The target is a DUF1987 domain-containing protein.

Target sequence: MNPLSIKGTEDMPEVIMDKENGIFKVSGNSFSDDPISTFKPIFDWVDEYIKAPNSETVLEIKMNYMNTASSKQITELLMRFKKAEAASNVLVKWHYDKMDDDMKFDGETLKAVVQMNFDLLEY

Starting nanobody, numbered sequentially along the chain: QVQLVESGGALVQPGGSLRLSCAASGFAVSLYTMRWYRQAPGKEREWVAGMSADRDVISYEDSVKGRFTISRDDARNTVYLQMNSLKPEDTAVYYCNVTIGLQYWGQGTQVTVSS

All structures and binding effects here are model predictions, and experiments might show something different.

## Candidate 1: G101W

The swap puts tryptophan into CDR3 of the starting nanobody, which serves as the first reference. Binder G101 has no side chain and forms a backbone-to-backbone hydrogen bond with Q115, in a target loop.

The candidate is predicted to bind more tightly and becomes the reference. W101 keeps the backbone bond, lies against target K111, A112 and Q115, and hydrogen-bonds to the K111 backbone. Elsewhere, binder Y32 gains packing and a hydrogen bond with Q115, and binder Q103 bonds to target N89. The indole probably helps by covering helix and loop surface that glycine leaves bare.

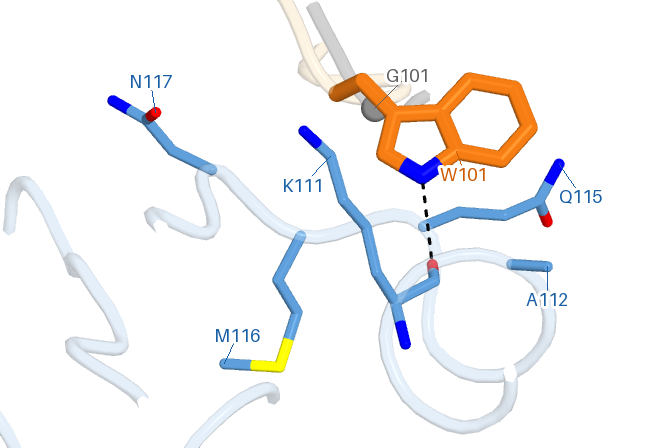
G101W beside target K111, A112 and Q115 to N117, with the old residue gray, the new one orange and target residues blue. In every panel, a dashed line is a polar contact in that particular model; the text counts only contacts that most of the models share.

## Candidate 2: D54Y

Tyrosine replaces D54 in the binder's CDR2. The aspartate rests against K83, on a target helix, and forms a salt bridge with it.

Predicted binding is far weaker, so the reference stands. The candidate cannot be placed reliably on the target, which leaves its contacts unknown. Losing the negative charge opposite the lysine is a likely cost, and the bulky ring may add to it.

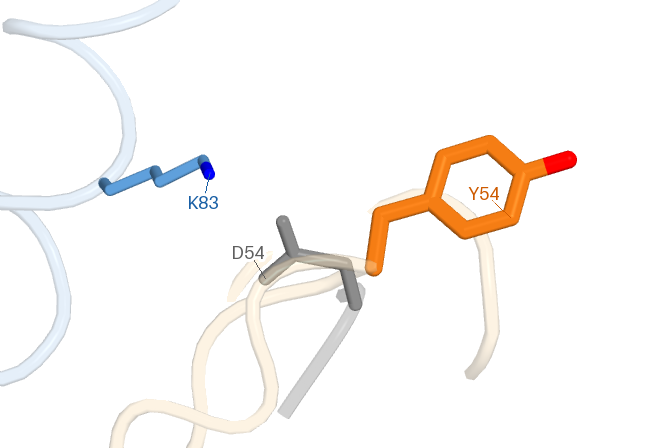
D54Y laid onto the reference pose, near target K83.

## Candidate 3: W101F

This swap exchanges one aromatic residue for another in CDR3. Binder W101 covers target K111, A112 and Q115 and bonds to the backbones of K111 and Q115.

With phenylalanine, the nanobody is predicted to bind more weakly, and W101 stays. F101 touches the same residues and keeps the Q115 backbone bond, but the bond to K111 is gone. Phenylalanine has no ring NH to donate, which suggests that tryptophan's hydrogen bond matters, perhaps along with its larger surface.

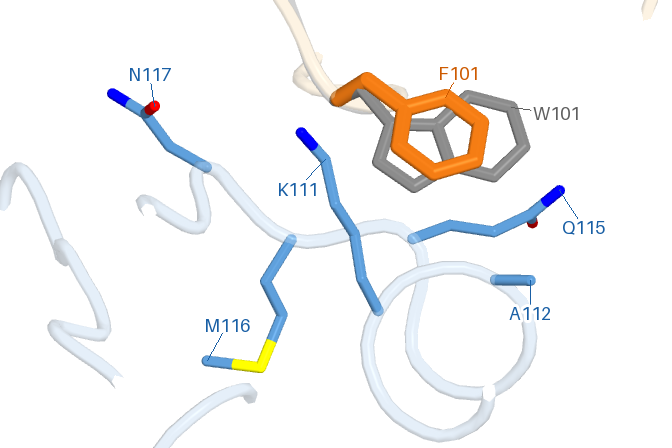
W101F with target K111, A112 and Q115 to N117.

## Candidate 4: R35Y

Binder R35, in CDR1, becomes tyrosine. The arginine meets the end of a target helix, where it contacts A86 and hydrogen-bonds to N89 and to the backbones of E85 and S88.

The candidate is predicted to bind much more weakly and is set aside. No dependable bound arrangement emerges. Arginine's flexible chain and multiple donors suit the backbone carbonyls exposed at a helix end, and a rigid phenol probably cannot reproduce that network.

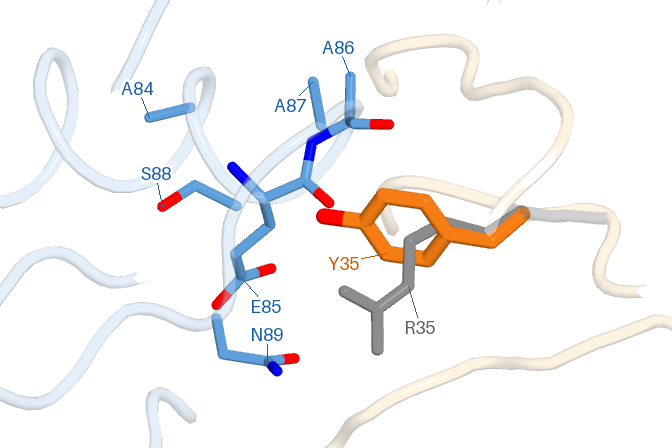
R35Y superimposed on the reference pose, with target A84 through N89.

## Candidate 5: Y32H

Histidine takes the place of Y32 in CDR1. In the reference, this binder tyrosine leans on target Q115 and hydrogen-bonds to it.

Tighter binding is predicted, making Y32H+G101W the reference. H32 still lies against Q115 but lacks the hydrogen bond, and binder V57 loses contact with target A86. These contacts do not explain the gain, although a smaller ring may fit more easily beside Q115.

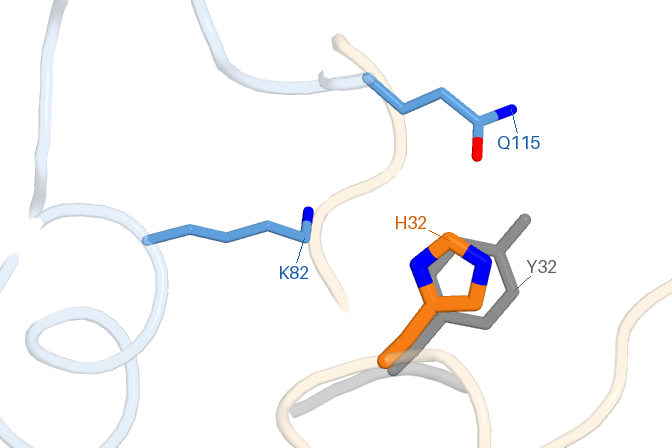
Y32H near target K82 and Q115.

## Candidate 6: T99Q

The swap lengthens a polar side chain in CDR3. Binder T99 only grazes target K82, E85, Q115 and N117.

Predicted binding is essentially unchanged, and the reference keeps T99. Q99 reaches target E85, binder T33 gains a hydrogen bond to E85, and binder D56 settles against target K83. Meanwhile, binder R35, D54 and I100 lose their packing against target A86, K83 and Q115, respectively. The gains and losses appear to cancel.

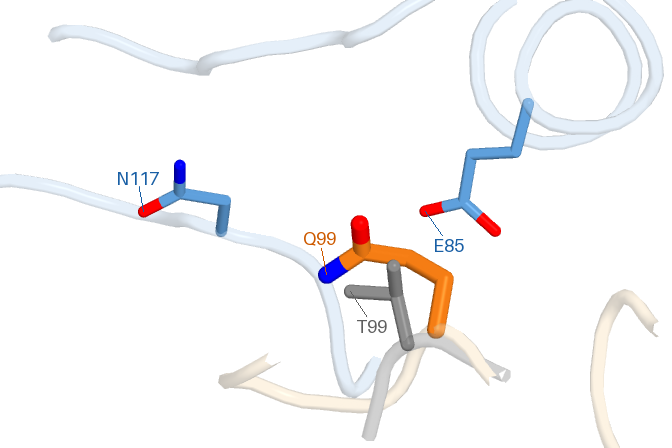
T99Q with target E85 and N117.

## Candidate 7: I100M

In CDR3, binder I100 sits against target Q115. Methionine replaces its branched side chain with a longer, more flexible one.

This candidate is predicted to bind more weakly and is not kept. M100 makes a backbone-to-backbone bond with target N117 but gives up the packing on Q115. Binder H32 gains a bond to Q115 and binder T99 meets target E85, while W101 loses its backbone bond to Q115 and binder D54 its packing against target K83. The CDR3 backbone seems to shift into a less favorable pairing with the target loop.

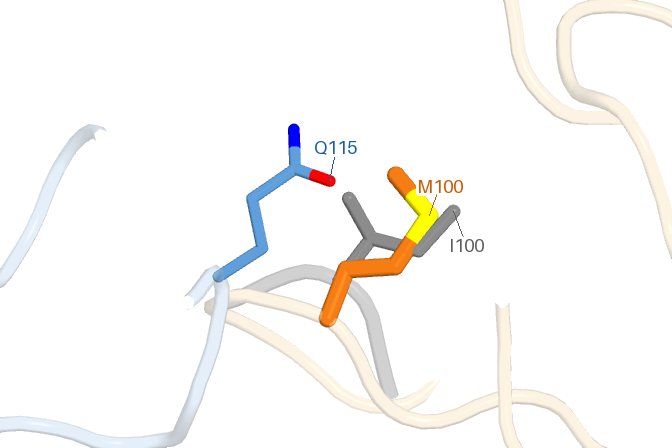
I100M next to target Q115.

## Candidate 8: G50K

Lysine adds a long, positive side chain at binder G50 in CDR2, where the glycine has only marginal contact with target A86.

Much weaker binding is predicted, and G50 is retained. The complex has no trustworthy geometry from which to read contacts. Lysine may crowd the target helix around A86, or its charge may be unwelcome there.

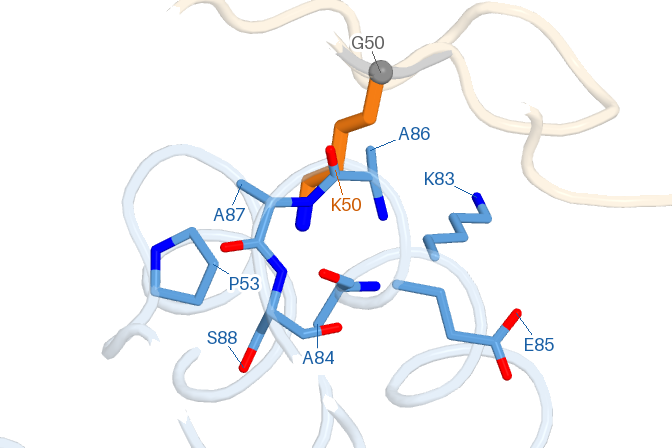
G50K laid onto the reference pose, with target P53 and K83 through S88.

## Candidate 9: G50D

The same binder glycine, just within reach of target A86, now becomes aspartate, which is short and negative.

The nanobody is again predicted to bind far more weakly, leaving the reference as it is. Its position on the target is uncertain. Since opposite charges fare alike, lack of room or the cost of burying a charge is a likelier cause than the sign of the charge.

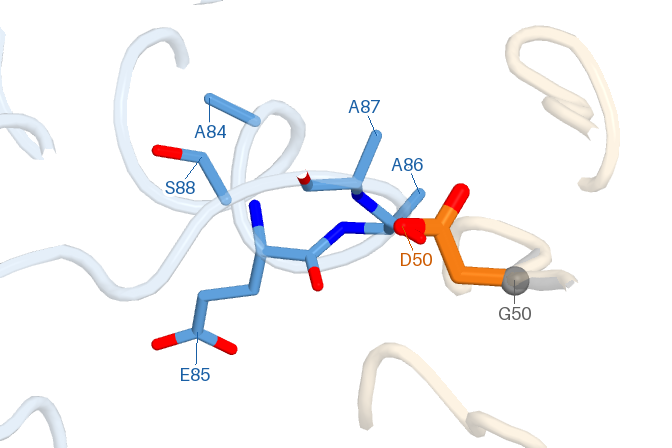
G50D overlaid on the reference pose, beside target A84 through S88.

## Candidate 10: I100L

Leucine replaces binder I100, the CDR3 residue resting on target Q115. The swap preserves size and hydrophobicity but moves the branch one carbon outward.

The prediction is weaker binding, so I100 remains. L100 only brushes Q115. Isoleucine's branch close to the backbone may place its bulk where Q115 can meet it, and may also favor an extended backbone.

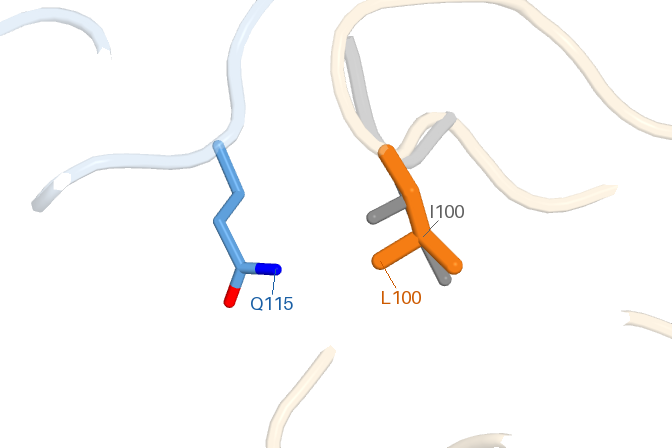
I100L beside target Q115.

## Candidate 11: G50V

Valine brings a compact, uncharged side chain to binder G50, the CDR2 position that skims target A86.

This candidate is predicted to bind much more weakly and is dropped. It has no reliable placement on the target. Charge cannot account for valine's result, so the simplest reading of all three swaps here is that the helix approaches too closely to admit these side chains. A need for glycine's backbone freedom is also possible.

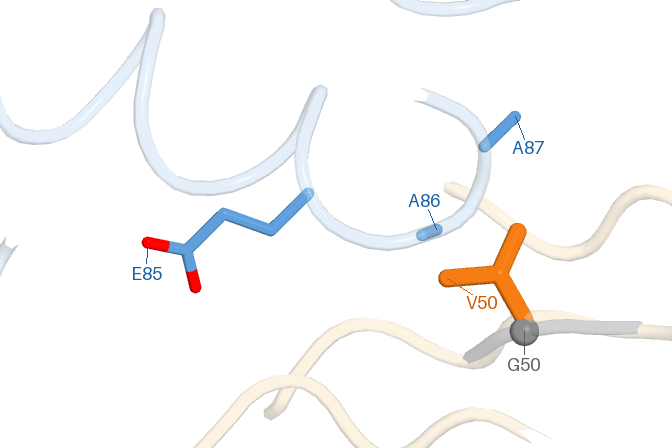
G50V placed on the reference pose, with target E85, A86 and A87.

## Candidate 12: W101G

The swap returns this CDR3 position to glycine, now with binder H32 present. It removes the indole that contacts target K111, A112 and Q115 and bonds to the K111 backbone.

Binding is predicted to weaken, and the reference keeps W101. G101 holds only the backbone bond to Q115, although binder V57 regains contact with target A86. The indole's contacts therefore seem useful with either tyrosine or histidine at binder position 32.

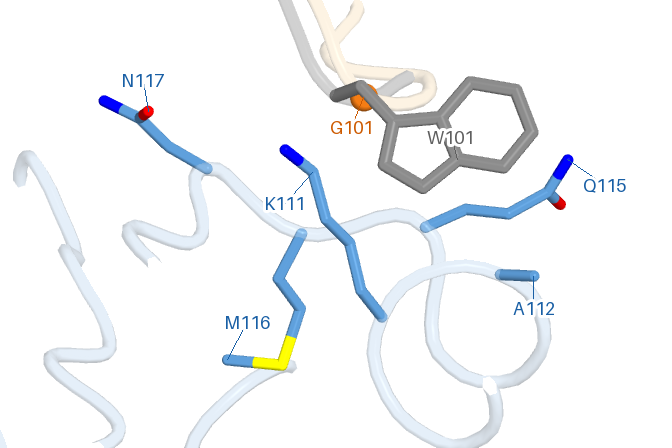
W101G with target K111, A112 and Q115 to N117.

## Candidate 13: D54A

Alanine trims binder D54 in CDR2 to a methyl group. The aspartate both touches target K83 and pairs with its charge.

The trimmed nanobody is predicted to bind more weakly and is not carried forward. A54 makes no lasting contact with the target, and new packing of binder D56 against K83 apparently does not compensate. Because alanine adds no bulk, the result points to the lost contact and salt bridge.

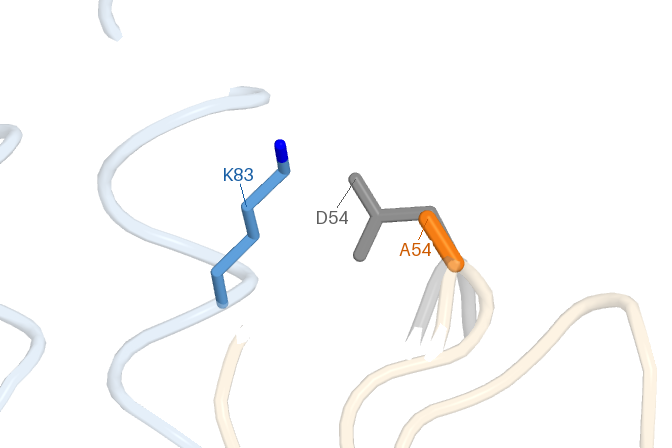
D54A near target K83.

## Candidate 14: S59G

Binder S59, in CDR2, makes only glancing contact with target K51 and A87. Glycine removes its small polar side chain.

Weaker binding is predicted, so S59 stays. G59 has no persistent contact with the target, but so little is lost that the contacts offer no clear explanation. Glycine may loosen this stretch of the nanobody.

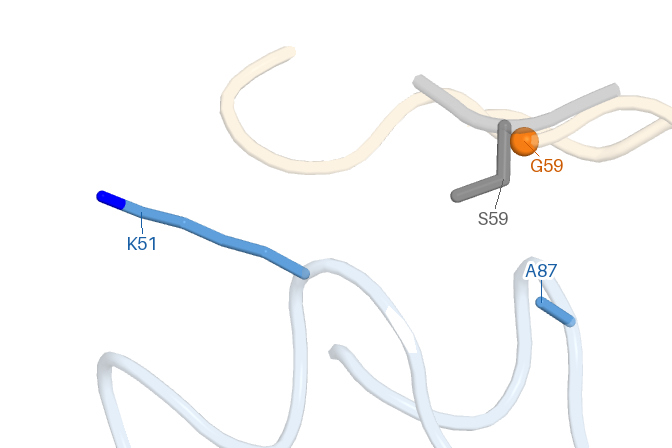
S59G with target K51 and A87.

## Candidate 15: I100H

Histidine puts a polar ring at binder I100 in CDR3, in place of the aliphatic side chain lying against target Q115.

The candidate is predicted to bind far more weakly, and the reference is unchanged. H100 contacts target Q115 and M116 and bonds to the Q115 backbone, while binder T99 gains packing and a hydrogen bond with target E85. However, binder H32 leaves Q115, binder R35 loses its packing against target A86, and W101 loses its bond to target K111. The new contacts seem to come at the expense of more valuable ones.

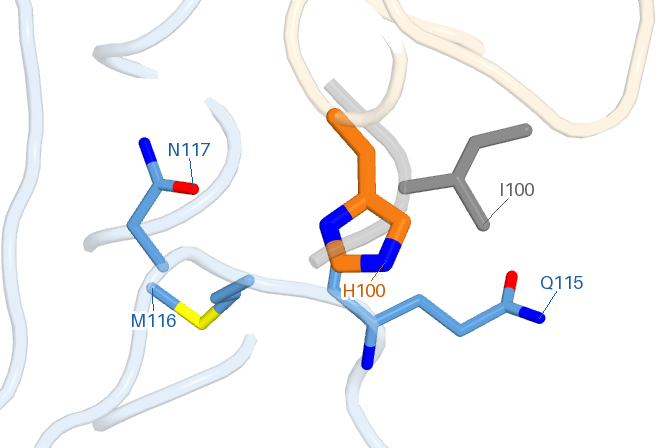
I100H beside target Q115, M116 and N117.

## Candidate 16: D54G

Glycine removes the whole side chain of binder D54, the CDR2 residue that lies against target K83 and forms a salt bridge with it.

Predicted binding is much weaker, and D54 is kept. G54 has no stable contact with the target. As with alanine, the charge pair is gone, and added flexibility in CDR2 may explain the larger penalty.

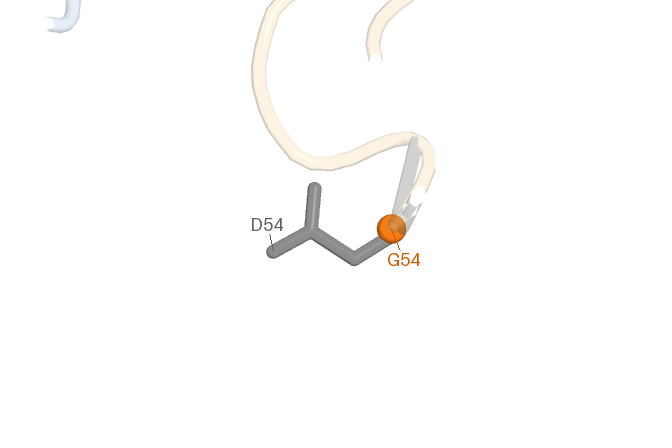
D54G with the reference binder laid onto the candidate's pose, and no target residue close enough to be drawn.

## What the target wants from a binder

The best design overall is candidate 5, Y32H+G101W. It is predicted to bind much more tightly than the starting nanobody, and its interface is modelled with confidence.

Final sequence: QVQLVESGGALVQPGGSLRLSCAASGFAVSLHTMRWYRQAPGKEREWVAGMSADRDVISYEDSVKGRFTISRDDARNTVYLQMNSLKPEDTAVYYCNVTIWLQYWGQGTQVTVSS

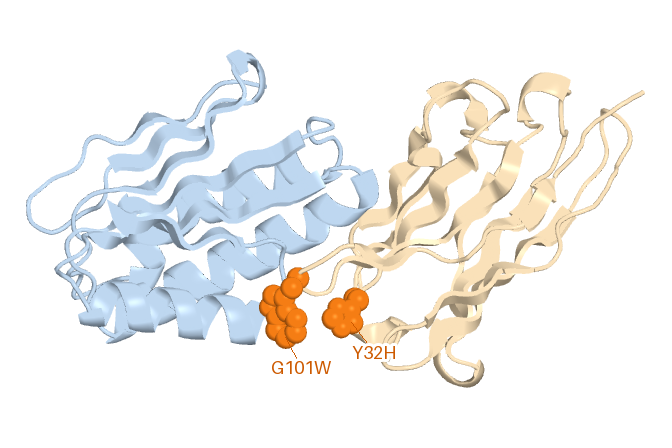
The whole final complex, with the target pale blue, the binder pale orange and the side chains from Y32H+G101W as orange spheres.

Around target K111, A112 and Q115, the predictions favor tryptophan at binder position 101, which offers both a broad ring and a hydrogen-bond donor. Beside Q115, they prefer histidine to tyrosine at binder position 32, and isoleucine to leucine, methionine or especially histidine at 100. Glutamine at 99 is tolerated without benefit.

Along the target helix from K83 to A87, they favor aspartate at binder position 54 to pair with K83, arginine at 35 to bond to the backbone at the helix end, and glycine at 50, probably to leave room for A86. Serine is preferred to glycine at 59. Binder T33, W47, S52, D56 and V57 also contact this helix, and Q103 bonds to target N89, but alternatives at those positions are untested.

The predictions argue against adding bulk at binder position 50, replacing the charged side chains at 35 and 54, or gaining a local contact by disturbing the hydrogen bonds of W101.